# Nanobody variants against a halobacterial DUF7718 domain-containing protein

Target, the DUF7718 domain-containing protein from Halobacteria: MERFDSSDLGDYRGDTYLLVGFVEPDPHEYDEFDPAEDAVNYGWTLVQKAESPLDENVEIARMDTRHGQPHLDKEYLPRGTNEERKIFLEDGYSFERMRDYLLENWQKFADLHIHYNE

Starting nanobody, numbered sequentially along the chain: QVQLVESGGGLVQAGGSLRLSCAASGFTGYLLAVYWYRQAPGKEREWVAAINMGDGATRYADSVKGRFTISRDNAKNTVYLQMNSLKPEDTAVYYCNVFIERGPRDFNYYWGQGTQVTVSA

Structures and outcomes alike were computed rather than measured, with each change judged from its predicted interface.

## CDR3 and the contacts around target D111

The first candidate, R105G in CDR3, ranked about level with the start. The arginine had lain against target I87 and L89, formed a salt bridge with E90 and hydrogen-bonded to Y93, whereas glycine made no consistent contact. Elsewhere, binder Y37 settled against target R13, and binder Y109 lost a hydrogen bond to the target's Q107 backbone. The arginine's contacts apparently brought little net benefit. The start remained the current lead.

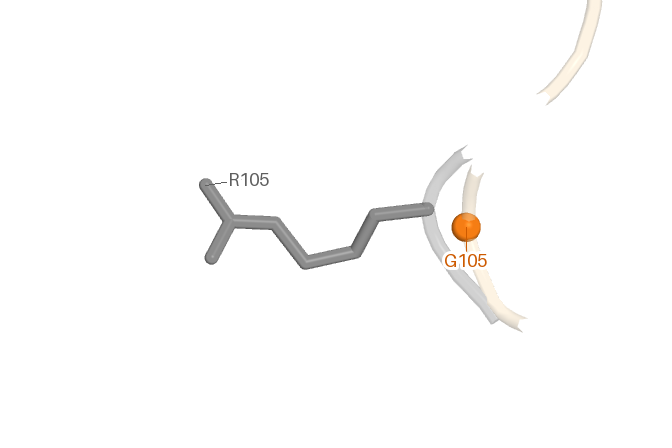
R105G, with the old binder overlaid on the new pose, the old side chain gray and the new residue orange; target residues, blue in other close-ups, are too distant to be drawn. These views use one predicted model apiece and draw its polar contacts as dashes; the text counts only contacts that most of the models share.

L32Y/R105I/F107D ranked far worse, and no reliable complex was predicted. In CDR1, L32 had rested against target H115, while F107 in CDR3 had covered target L112. A carboxylate beside that leucine or a bulky ring beside the histidine could have been costly, but neither was separated from the loss of the arginine.

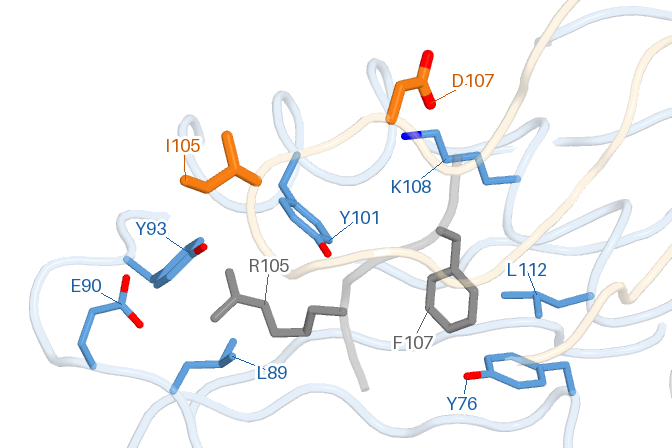
R105I and F107D, overlaid on the earlier design's pose, with target residues including L89, E90, Y93, K108 and L112.

The calculation strongly disfavored F99W in CDR3. The phenylalanine had sat against K108, D111 and L112 on a target helix, and with tryptophan the nanobody could not be placed with confidence. The larger indole probably did not fit the space.

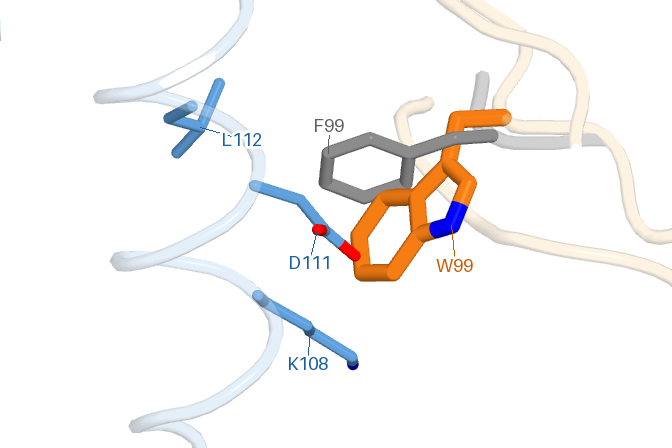
F99W, overlaid on the earlier design's pose, beside target K108, D111 and L112.

For Y35F in CDR1, the predicted effect was negative. The ring still lay against target R13 and now also against D111, but the hydrogen bond to D111 went with the hydroxyl. That suggested the carboxylate preferred a polar partner to a bare ring edge.

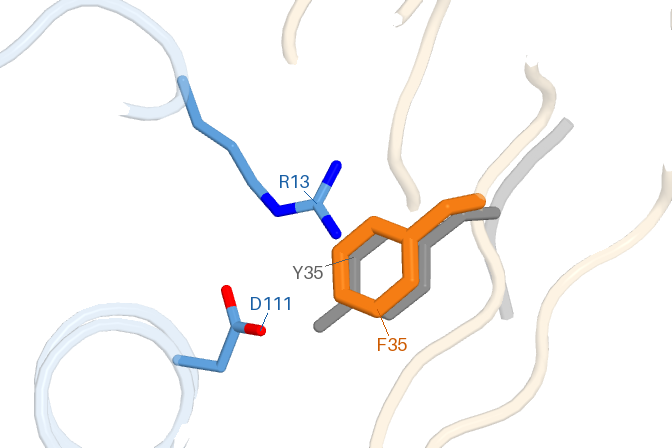
Y35F with target R13 and D111.

## CDR2 and the target's C-terminal end

With D55S in CDR2, the nanobody was expected to be a much stronger binder. The aspartate had only grazed E118, the target's last residue. Serine hydrogen-bonded to the E118 backbone, and binder A57 came to rest against the same residue. Removing a negative charge beside an acidic chain end plausibly let the loop approach. This candidate became the current lead.

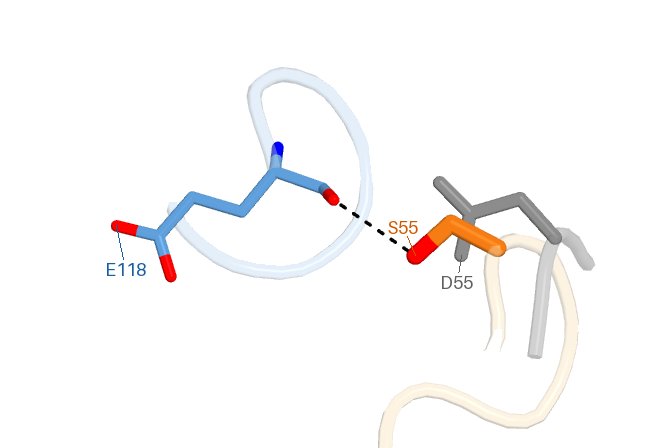
D55S beside target E118.

Y35E/R59H/F99Q was computed to be highly unfavorable and gave no dependable binding geometry. R59 in CDR2 had formed salt bridges with target D15 and E118, hydrogen-bonded to the R13 backbone and leaned on I114, all hard to reproduce with a shorter, mostly neutral histidine. The other changes put an acid near target D111 and removed a ring from the helix face, so the blame could not be divided.

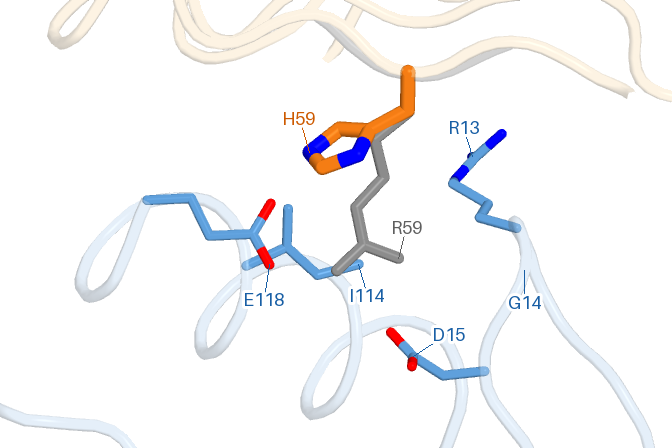
R59H, overlaid on the earlier design's pose, with target R13, G14, D15, I114 and E118.

Y30K/G54D/F107Y ranked better and was carried forward as the current lead. In CDR2, G54 had scarcely reached target H115, whereas aspartate lay against it and formed a hydrogen bond. Position 30 in CDR1 had no lasting target contact before or after, and Y107 kept the phenylalanine's backbone hydrogen bond to target K108 and its contact with L112. D54 offered the most visible explanation, although it was not tested alone.

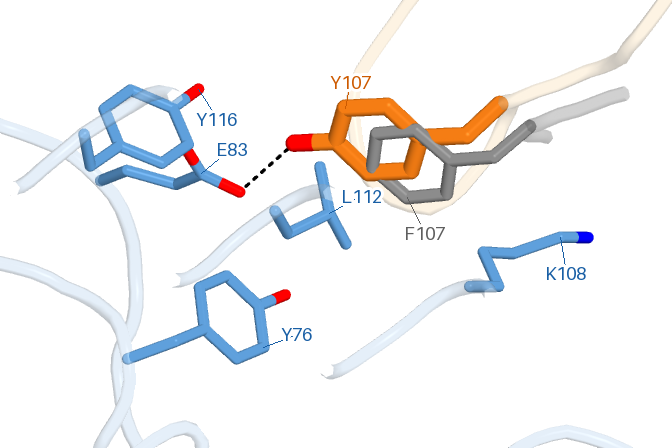
F107Y among target Y76, E83, K108, L112 and Y116.

## The face against the target helix

F99L left the ranking essentially unchanged and was not kept. Leucine only brushed target D111 and L112 and no longer reached K108. Other binder residues may have compensated, as Y35 gained contact with target D111, Y37 with R13 and Y107 with E83. Position 99 seemed to tolerate a smaller hydrophobic side chain more readily than a larger one.

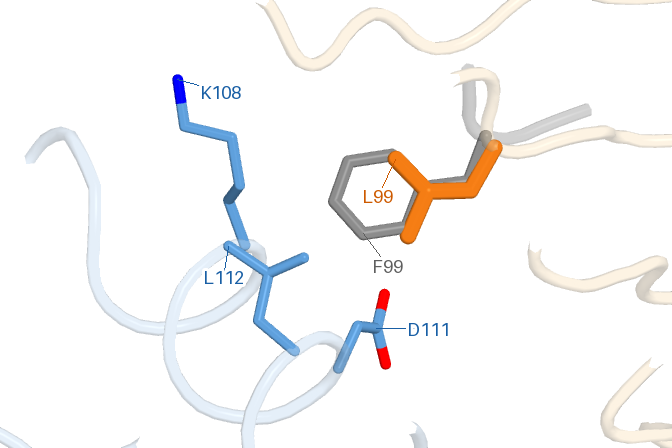
F99L facing target K108, D111 and L112.

The predicted effect of L32A/Y35F/Y107D was strongly negative. A32 preserved the contacts with target H115, but F35 again lacked the hydrogen bond to D111, and D107 let go of K108 and L112. Binder N52 sat less closely against H115, binder E101 met L112, and P104 replaced R105 against target I87. Y35F had already been unfavorable alone, and losing the ring at 107 probably added to the cost.

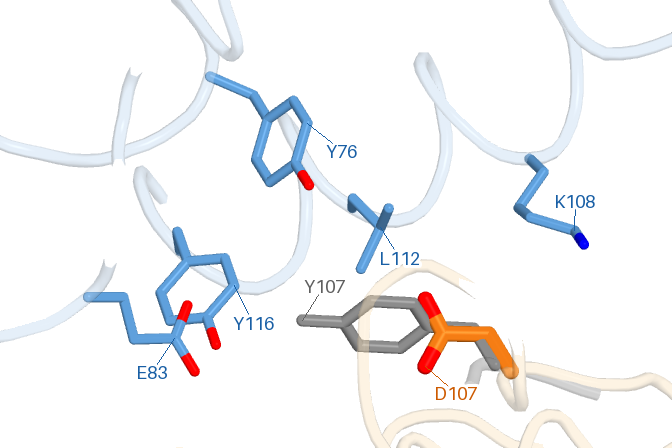
Y107D with target Y76, E83, K108, L112 and Y116.

E101H in CDR3 was neither favored nor disfavored by the calculation. Both side chains made only glancing contact with target Y116, consistent with a peripheral position where charge mattered little. The current lead kept its glutamate.

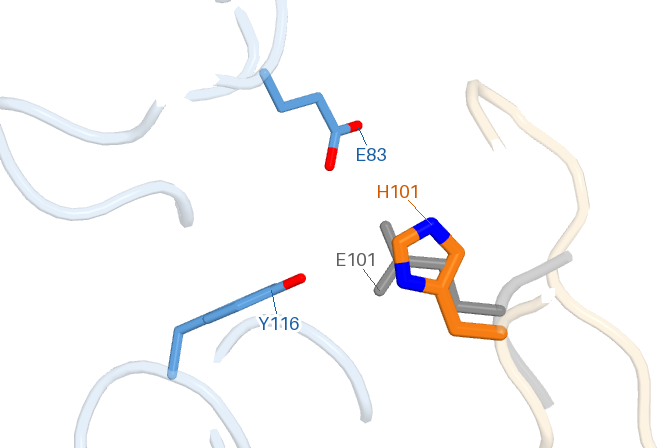
E101H near target E83 and Y116.

Y109E, also in CDR3, was expected to give a far weaker binder. The tyrosine had rested on target K108 and D111 and hydrogen-bonded to D111, while the variant's placement was too uncertain to read contacts from. Glutamate removed the aromatic surface and probably set one carboxylate against another, which the nearby lysine apparently could not offset.

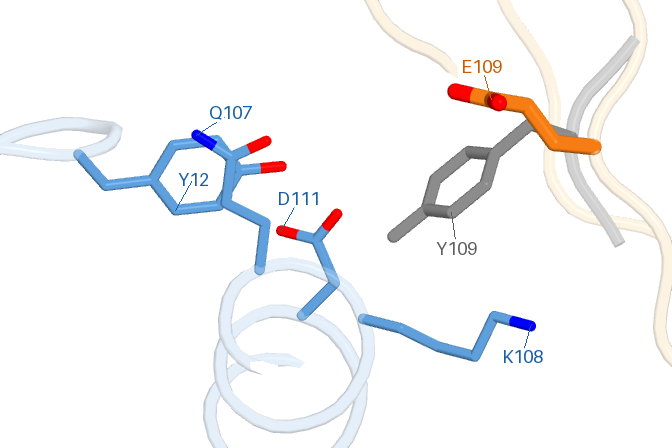
Y109E, overlaid on the earlier design's pose, with target Y12, Q107, K108 and D111.

## Around target H115

N52G in CDR2 ranked far below the current lead. The asparagine had nestled against target H115 and hydrogen-bonded to both its backbone and its side chain. With glycine, no trustworthy arrangement emerged. Loss of the amide was the likely cause, perhaps compounded by a more flexible loop.

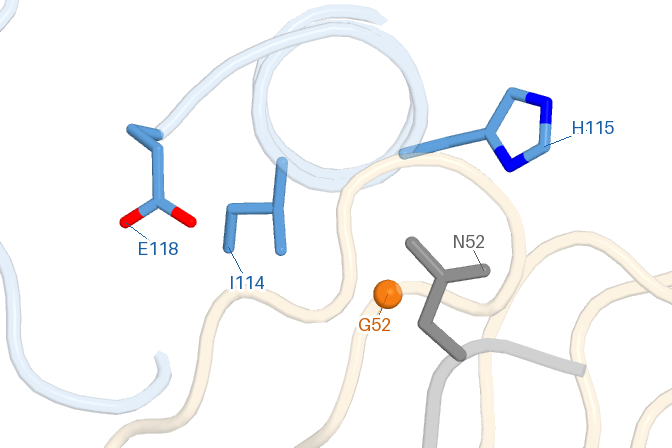
N52G beside target I114, H115 and E118.

L32R/D54L/R59K was heavily disfavored, and the complex could not be modelled reliably. Both L32 and D54 had contacted target H115, and the changes brought a positive charge to that neighborhood while removing a hydrogen-bond acceptor. Lysine at 59 kept the charge but lacked the broad guanidinium group suited to bridging target D15 and E118. Any of these could have contributed.

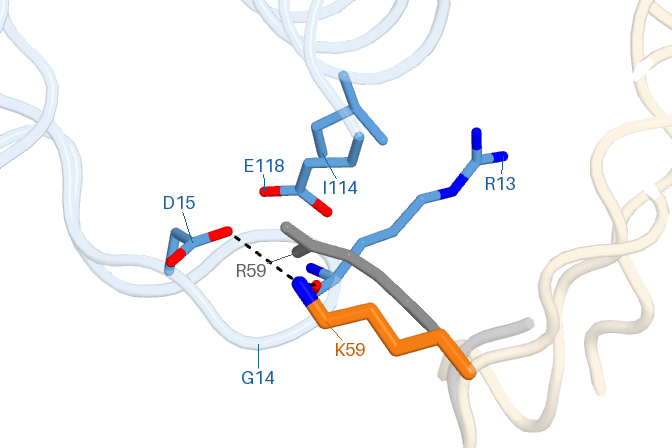
R59K with target R13, G14, D15, I114 and E118.

## The CDR3 tip and CDR1

R105G, made this time on the lead carrying Y30K/G54D/D55S/F107Y, was computed to be favorable and became the current lead. Here the arginine had touched only target I87, without its earlier bonds to E90 and Y93. The glycine backbone hydrogen-bonded to E83 in a target loop, and binder P104 settled against N82 and E83. Binder Y107 also met E83, giving up its backbone bond to target K108. A change that had been neutral at the start seemingly had less to lose in this background, and a new contact to gain.

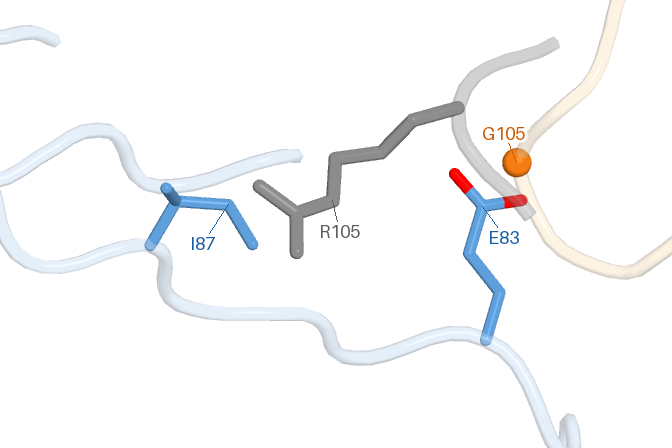
R105G with target E83 and I87.

D54G/F99L/Y107W ranked much worse. G54 retained only slight contact with target H115, as did L99 with D111 and L112. W107 lay against target Y76, E83 and L112 but lacked the tyrosine's hydrogen bond to E83. The bond from binder G105 to E83 and the contact of P104 with target N82 also disappeared. F99L alone had been neutral in an earlier lead, which pointed toward the other changes or the combination.

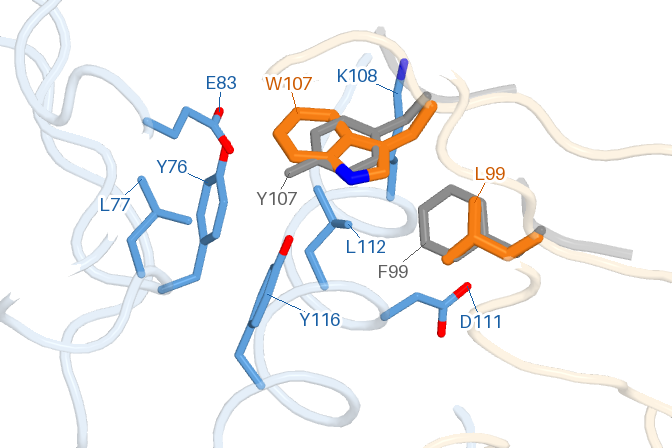
Y107W and F99L with target residues including Y76, E83, K108, D111 and L112.

The calculation disfavored L32Q in CDR1, and it was not kept. Glutamine preserved the backbone hydrogen bond and close contact with target H115, and even added a hydrogen bond to it. The contacts therefore did not explain the result, though the cost of stripping water from an amide was one possibility.

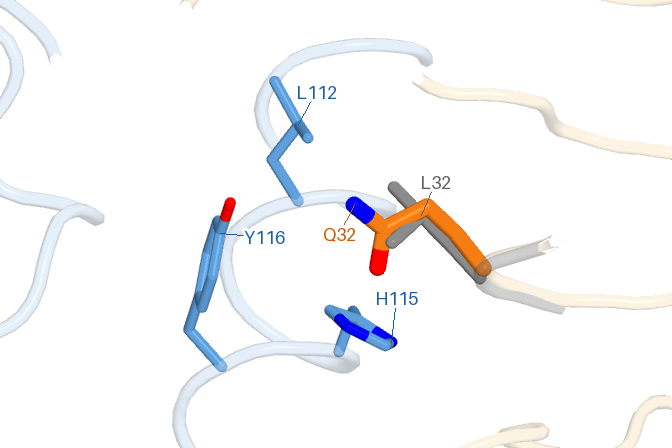
L32Q near target L112, H115 and Y116.

## The interface as a whole

The best design carried Y30K/G54D/D55S/R105G/F107Y, ranked far better than the start and had a confidently predicted interface.

Its sequence: QVQLVESGGGLVQAGGSLRLSCAASGFTGKLLAVYWYRQAPGKEREWVAAINMDSGATRYADSVKGRFTISRDNAKNTVYLQMNSLKPEDTAVYYCNVFIERGPGDYNYYWGQGTQVTVSA

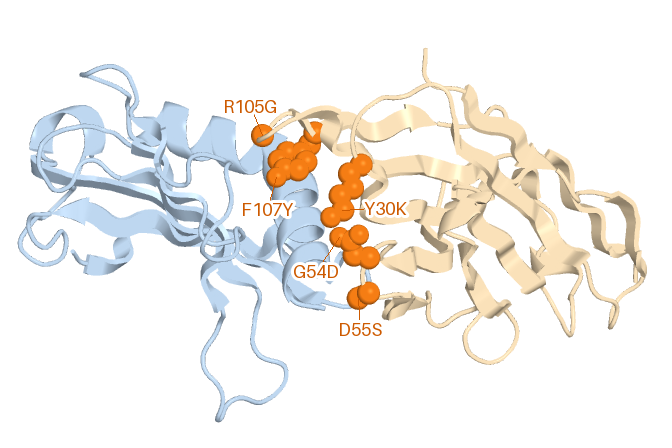
The final complex, with the target pale blue, the binder pale orange and the side chains that differ from the start as orange spheres.

The predictions favored a binder that surrounded target H115 with leucine at 32, asparagine at 52 and, on less direct evidence, aspartate at 54. Beside target E118 they preferred a small, neutral serine at 55, with arginine at 59 bridging D15 and E118. Binder Y35 and the framework residues Y37 and W47 met target R13. Tyrosine was preferred to phenylalanine at 35, although its bond to D111 was not evident in the final model.

Along target K108, D111 and L112, the predictions favored phenylalanine at 99, with leucine tolerated as a single change, and aromatic rings at 107 and 109, both tyrosines in the best design. Glycine at 105 suited the target's N82–E83 loop once the other changes were present.

They argued against acids at 55 and 109, and probably at 35 and 107, where acids were tried only in combination. Tryptophan at 99, glutamine at 32 and removal of the N52 side chain were likewise computed to be unfavorable.